# Side-chain swaps in a minibinder against 3-dehydroquinate dehydratase

The starting design is a 64-residue minibinder that sets a β-sheet and a helix against its target, 3-dehydroquinate dehydratase from *Carnobacterium*.

Target sequence: MKIVIINGPNLNFLGTREPEIYGTQTLEEIESKIQKYAETQEVDCSFFQSNSEGELIDRIQQAHMDKADGIVLNPAAYTHYSYAIHDAVKSIMIPTVEVHLSAIHARESFRKESVIASACIGQISGFGPTGYLLAIHALKEVIK

Starting binder: MKLIFEDEDPNTVRIRLVKDGKVIGVARFEKKNEEFNEAVFKFLKELLEEEGEDVEIERRRLRR

Predicted starting complex, target first:
């Protein structure tokens, strides 16, 4: 089972800025936690991060070409305005779960604020790195 | 901590994580089948317990 973990802009700065808000874990530490979990679940994970909308779209399309079984997407700021990412996710028809790390995004109105959510089978906010693990589990259950 | 598993609308289930009276996490999934939704909910509870949290469960589903 192949799952692609895609992280949007500025997530490469996790752990170096505002640790009191976003915690002290770097993206690399979060990805290591995800990889260890994936190994226990016989899931082949690949990781990608970019600040570029175009590169994110290209990676989503590449998941189609690689015949990935699922996508976990943290679109970061593009959540609010990237209809292009929405269309990319919808067009490749790979089950996708949207993830956000911080509790700031856990408010009830956030579902309506995401332009990407309607292309995804689920949305997870405010669970920190655990949200990625939950996303992988949900994708495994859908594919069964 | 409290996990609340509930119907958000006819097509969506919602899991809310509540601590000290505040919603600090939300997960939403398409309401496709009960086995899937239950498996996701149980998994989340187990993950939080493994992190050392004392997790109380509440279900707010429609009686149908």
């Amino acid at each position: 089972m192949k799952i692609v973990i895609i992280n949007g802009p500025n997530l490469n700065f996790l752990g170096t800025r505002e640790p009191e808000i976003y915690g002290t874990q770097t993206l690399e530490e979060i990805e290591s936690k995800i990889q260890k979990y994936a190994e226990t679940q016989e899931v082949d994970c690949s990781f990608f991060q970019s600040n570029s909308e175009g590169e994110l779209i290209d990676r989503i399309q590449q998941a189609h070409m690689d015949k990935a079984d699922g996508i976990v997407l943290n679109p970061a700021a593009y959540t609010h305005y990237s209809y292009a990412i929405h269309d990319a996710v919808k067009s490749i028809m790979i089950p996708t779960v949207e993830v956000h790390l911080s509790a700031i995004h856990a408010r009830e109105s956030f579902r309506k604020e995401s332009v990407i959510a309607s292309a995804c089978i689920g949305q997870i906010s405010g669970f920190g790195p655990t949200g990625y693990l939950l996303a992988i589990h949900a994708l495994k259950e859908v594919i069964k | 901590m409290k996990l609340i598993f509930e119907d958000e609308d006819p097509n969506t289930v919602r899991i809310r994580l509540v601590k000290d009276g505040k919603v600090i996490g939300v997960a939403r999934f398409e309401k496709k089948n009960e086995e899937f939704n239950e498996a996701v909910f149980k998994f989340l509870k187990e993950l939080l317990e493994e992190e050392g949290e004392d997790v109380e469960i509440e279900r707010r589903r429609l009686r149908r």

All structures and binding effects described here come from computation, not measurement.

The binder's third strand pairs with the target through backbone hydrogen bonds, from Val26, Arg28 and Glu30 to target Ser125, Gln123 and Ile121, respectively. Binder Phe29 and the helix cover a largely nonpolar surface that includes target Ile124, Phe127, Leu134 and Ala138. The first two strands supply salt bridges: Glu8 and Asp9 to target Arg111, and Arg14 and Arg16 to target Glu108.

Each candidate is made from, and compared with, the best design so far, called the baseline.

## T12I/E30P

The double swap T12I/E30P ranks about level with the starting design. On the second strand, isoleucine cannot make threonine's hydrogen bond to target Arg111, and the salt bridges from binder Glu8 and Asp9 also disappear. Proline, which lacks an amide hydrogen, gives up the backbone bond to target Ile121. The contacts do not explain why these losses cost so little, and neither swap is kept.

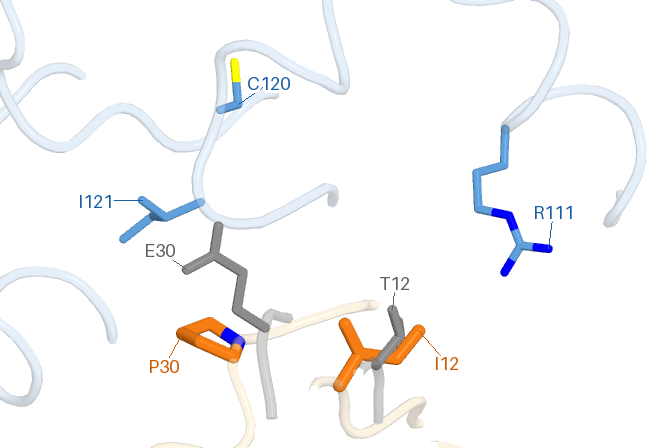
T12I/E30P, with old side chains in gray, new ones in orange, and target Arg111, Cys120 and Ile121 in blue. Throughout, dashed lines are the polar contacts of just the one model drawn; the discussion ignores those that don't recur across predictions.

## N33S

N33S is predicted to stabilize the complex greatly and becomes the baseline. Neither asparagine nor serine holds a steady target contact from this binder loop. Elsewhere, binder Glu8 now rests against target Arg111, and binder Leu48 against target Phe127. Serine may help the loop seat the sheet and helix, though that is an inference.

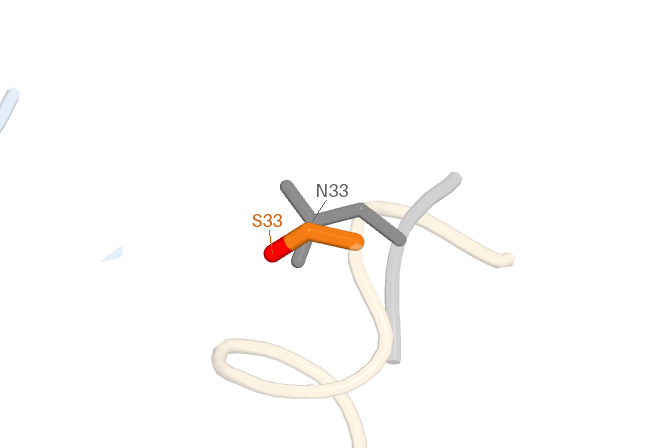
N33S, with no target residue near enough to draw.

## E34F

E34F is computed to be unfavorable. The glutamate, early in the binder helix, has no lasting target contact, whereas phenylalanine reaches target Ala138 and Glu141. Meanwhile, binder Arg28 loses hydrogen bonds to target Gln123 and the Glu108 backbone. A local gain can come with losses across the interface.

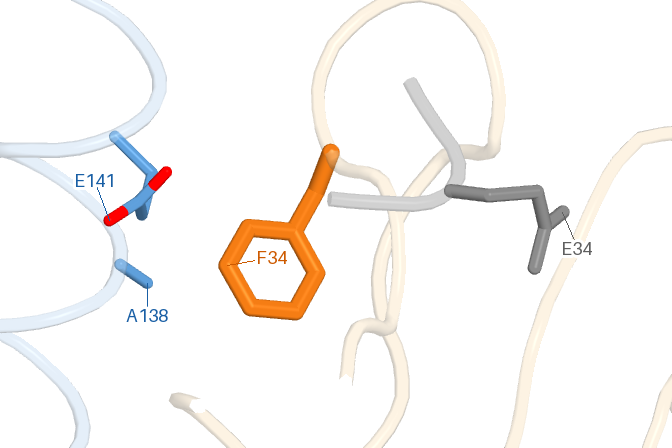
E34F beside target Ala138 and Glu141, with the old binder overlaid on the new pose.

## E30V/V40I

With E30V/V40I, the candidate ranks lower. Val30 preserves the backbone bond and packing with target Ile121, and Ile40 in the helix touches target Leu134 as well as Ala138. However, binder Leu48 leaves target Phe127, and the Arg28 side chain loses its bond to target Gln123. The effects of the two swaps cannot be separated.

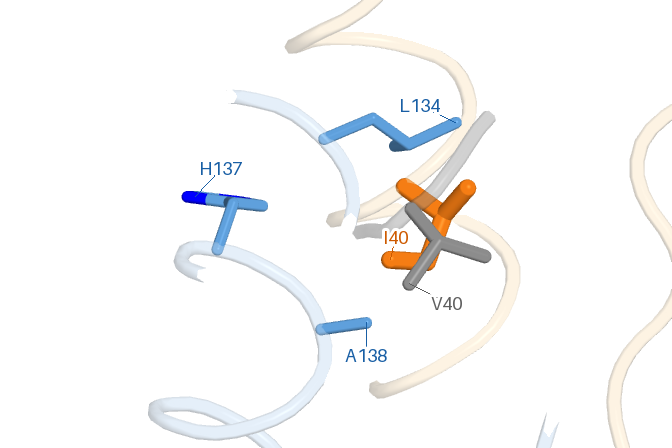
V40I with target Leu134, His137 and Ala138.

## V26K

The V26K candidate is predicted to bind far more weakly. Lysine maintains the strand's backbone bond to target Ser125 but loses valine's contact with target Ala106, and binder Glu8 and Asp9 no longer pair with target Arg111. A long, charged side chain probably suits this small nonpolar patch poorly.

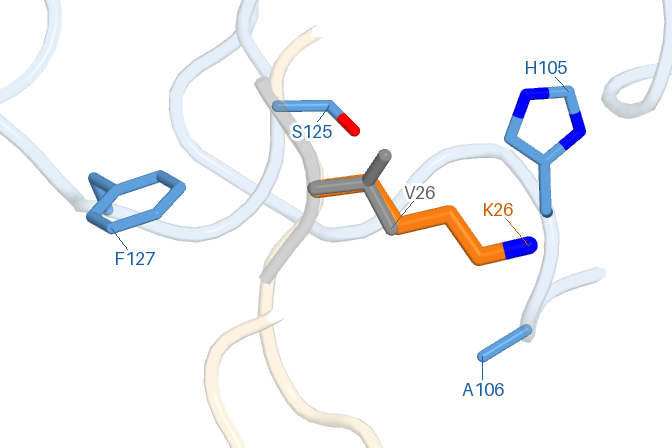
V26K among target His105, Ala106, Ser125 and Phe127.

## D9W

D9W ranks far below the baseline. The first-strand aspartate forms a salt bridge with target Arg111, while tryptophan finds no steady partner. Binder Glu8 and Thr12 lose their polar links to that arginine too, suggesting that the bulky, neutral ring unsettles the whole cluster.

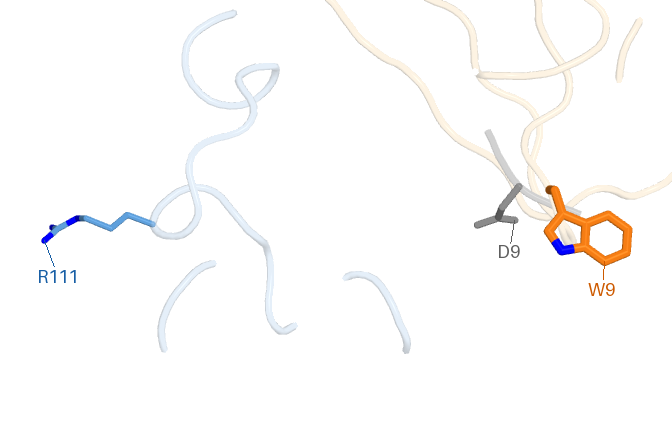
D9W and target Arg111.

## L44M

In the helix, L44M is predicted to destabilize the complex. Methionine meets target Phe127 and Leu134 just as leucine does, but nearby binder Leu48 loses Phe127, among other changes. The branched, less flexible leucine may hold this patch together better.

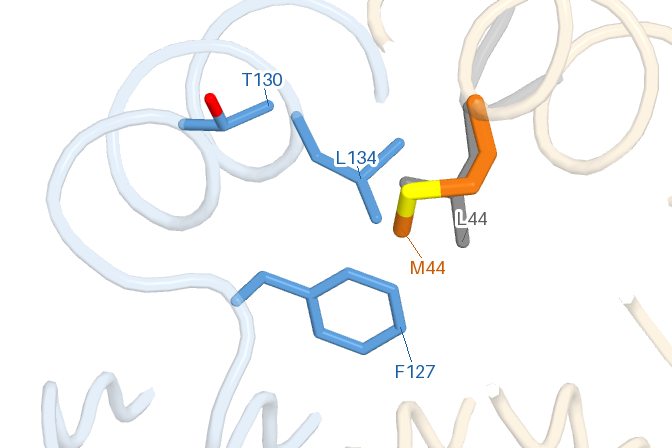
L44M near target Phe127, Thr130 and Leu134.

## R14H

The computed effect of R14H is unfavorable. Histidine is shorter than arginine and mostly neutral, and the salt bridge from this second-strand position to target Glu108 disappears. So do those from binder Glu8 and Asp9 to target Arg111, which suggests that these charge pairs help support one another.

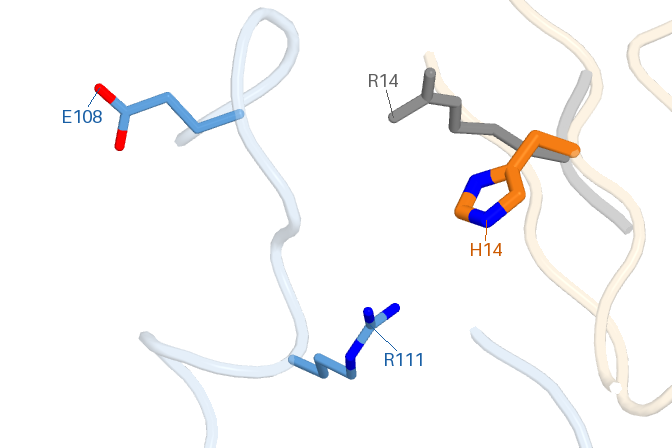
R14H with target Glu108 and Arg111.

## V26L/A27V

V26L/A27V leaves predicted binding essentially unchanged. On the third strand, Leu26 retains the contacts with target Ala106 and Ser125, while Val27 extends beyond target Ile124 to Phe127 and Leu134. Reduced packing around target Arg111 and a lost hydrogen bond to Gln123 may offset those gains. The baseline still carries only N33S.

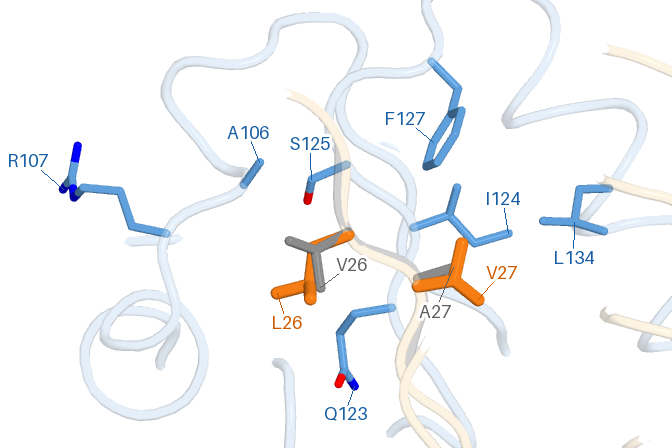
V26L/A27V facing target Ala106, Ile124, Ser125, Phe127 and Leu134.

## R28S/E30R

Weaker binding is predicted for R28S/E30R. Ser28 keeps the backbone pairing with target Gln123 but loses arginine's side-chain contacts with target Glu108, Arg111 and Gln123. Arg30 adds hydrogen bonds to the target backbone at Ser118 and Cys120, while the salt bridges to target Arg111 vanish. Shortening binder Arg28 is a plausible cause, but it is not tested alone.

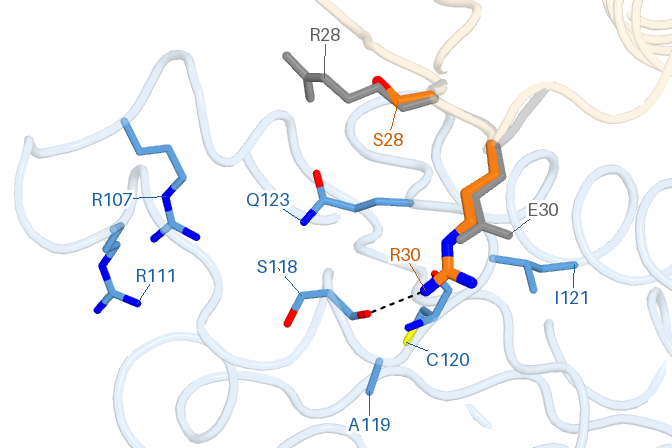
R28S/E30R alongside target Arg111, Ser118, Cys120, Ile121 and Gln123.

## E30F

On its own, E30F ranks lower than the baseline. Phenylalanine retains the contacts with target Ile121 and adds Gly122. Yet the binder's Arg28 side chain lets go of target Gln123, and its Leu48 of target Phe127. Accommodating a ring here may shift how the binder sits.

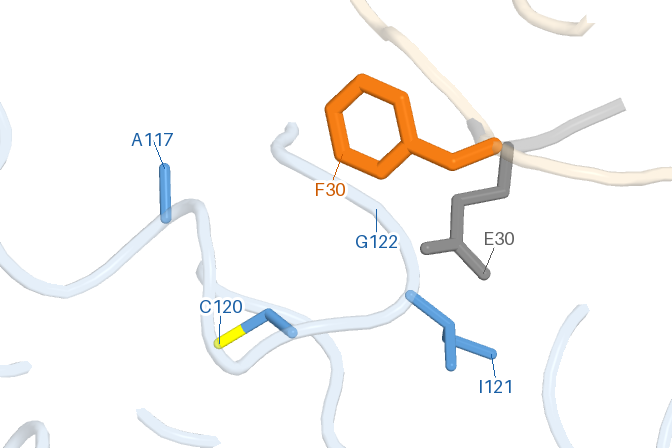
E30F beside target Ala117, Cys120, Ile121 and Gly122.

## F29W

F29W is computed to be an unfavorable swap. Tryptophan keeps phenylalanine's target partners, Gly122, Ile124, Leu134 and Ala138, and also reaches Val97. Its strand neighbors lose out, however: Arg28 drops its bond to the target Glu108 backbone, and Glu30 its packing against target Ile121. The larger ring may crowd this site.

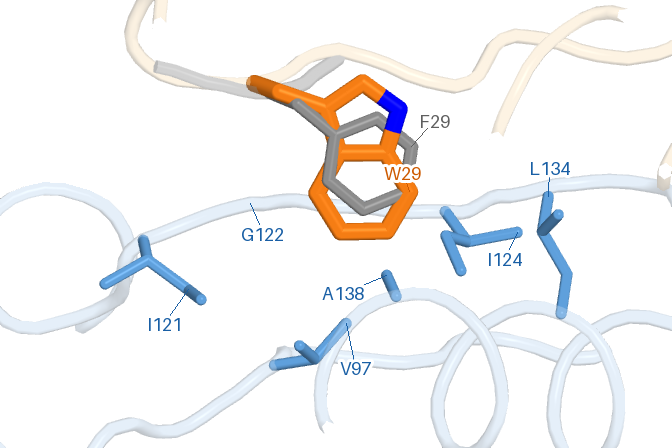
F29W surrounded by target Val97, Ile121, Gly122, Ile124, Leu134 and Ala138.

## G25A/A39S

The candidate with G25A/A39S is predicted to bind more tightly. Where Gly25 on the third strand only grazes the target, alanine's methyl group settles against target Gly126 and Phe127. In the helix, Ser39 keeps alanine's contact with target Glu141 and adds hydrogen bonds to target His137 through both backbone and hydroxyl. Either swap or both could be responsible, and both join N33S in the baseline.

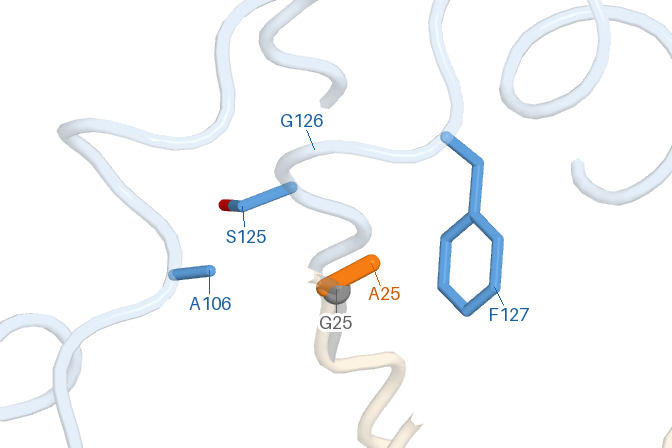
G25A with target Ala106, Ser125, Gly126 and Phe127.

## E30K

E30K ranks about the same as the new baseline and is not carried forward. Lysine preserves the contacts with target Ile121 and donates hydrogen bonds to the target backbone at Ser118 and Cys120. This binder position appears to accept either charge, with no clear benefit from the extra bonds.

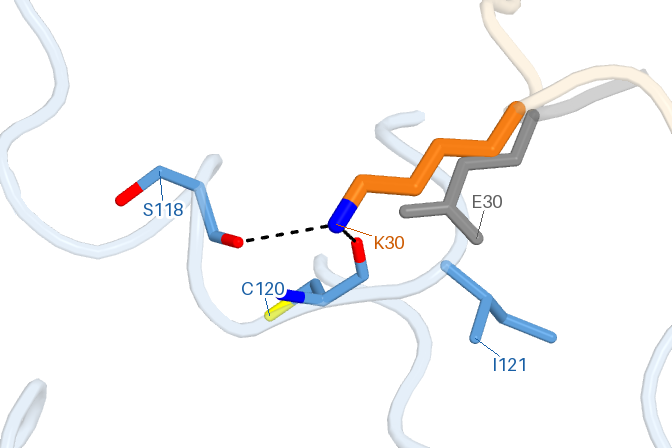
E30K near target Ser118, Cys120 and Ile121.

## E34F on the updated baseline

In this background, E34F is predicted to destabilize the complex. The ring now has no steady target contact, like the glutamate it replaces, and binder Leu48 loses target Phe127. Glutamate may simply suit this part of the helix better, whether or not phenylalanine reaches the target.

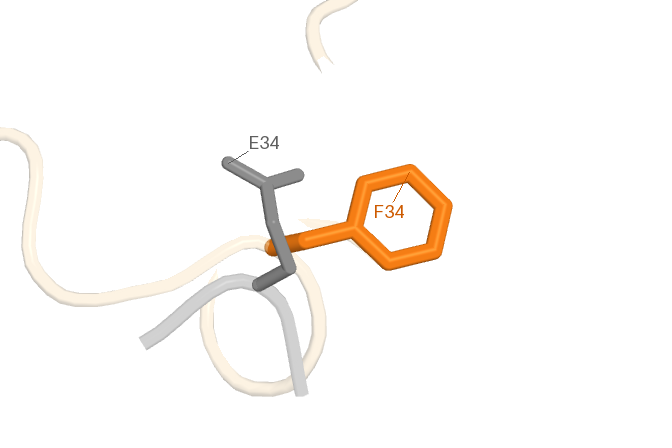
E34F, with no target residue within drawing distance.

## E30K/V40D

Together, E30K/V40D are computed to be strongly unfavorable. Lys30 retains the contacts with target Ile121, and since E30K alone makes little difference, suspicion falls on V40D. Aspartate trades valine's packing against target Ala138 for contact with His137, including a hydrogen bond, and brings negative charge close to target Glu141. Repulsion and the cost of partly burying a charge likely outweigh that bond.

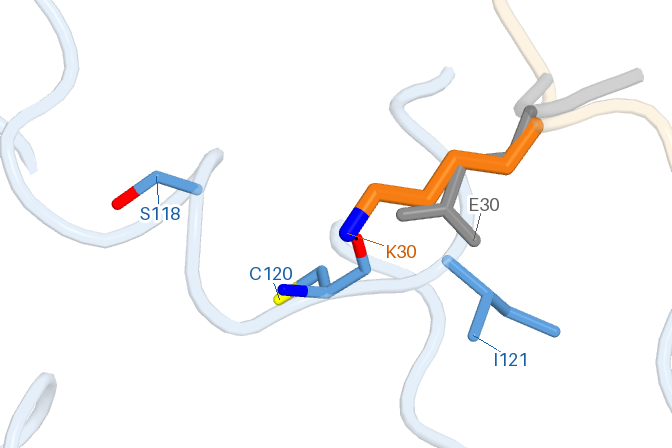
The E30K swap of this pair, with target Ser118, Cys120 and Ile121.

## E46R

E46R is computed to be roughly neutral and is not kept. Neither side chain engages the target steadily from this helix position, which fits the outcome. Binder Arg14 does lose its salt bridge to target Glu108, with no evident net cost here.

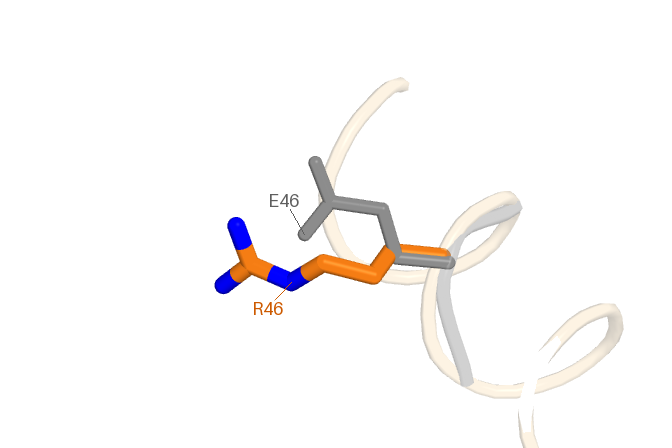
E46R, with no target residue close enough to appear.

## The final design: G25A/N33S/A39S

The best design carries G25A/N33S/A39S. It ranks far higher than the start, and its interface is predicted with confidence.

Final binder: MKLIFEDEDPNTVRIRLVKDGKVIAVARFEKKSEEFNESVFKFLKELLEEEGEDVEIERRRLRR

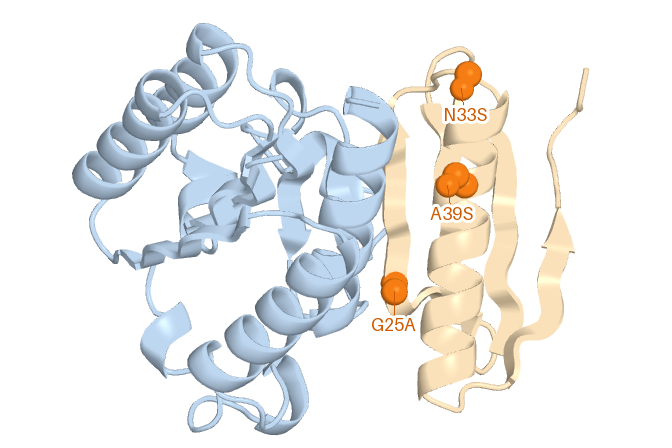
The whole final complex, with the target pale blue, the binder pale orange and the G25A/N33S/A39S side chains as orange spheres.

## What this target wants from a binder

The predictions favor a strand that pairs with the target backbone through binder positions 26, 28 and 30. Along it, they favor an aliphatic residue at 26, phenylalanine at 29 and probably arginine at 28, while 30 accepts glutamate or lysine. On the binder helix, nonpolar Phe36, Val40, Phe43, Leu44, Leu47 and Leu48 cover the surface around target Phe127, Leu134 and Ala138.

Target Arg111 is best met by acids at binder positions 8 and 9, and target Glu108 by arginines at 14 and 16. The predicted gains come from small residues: serine in the binder loop at 33, and alanine at 25 together with serine at 39.

The predictions disfavor lysine at binder position 26, aspartate at 40, histidine at 14, methionine at 44, and added aromatic bulk at 9, 29, 30 or 34, even where the new ring touches more of the target.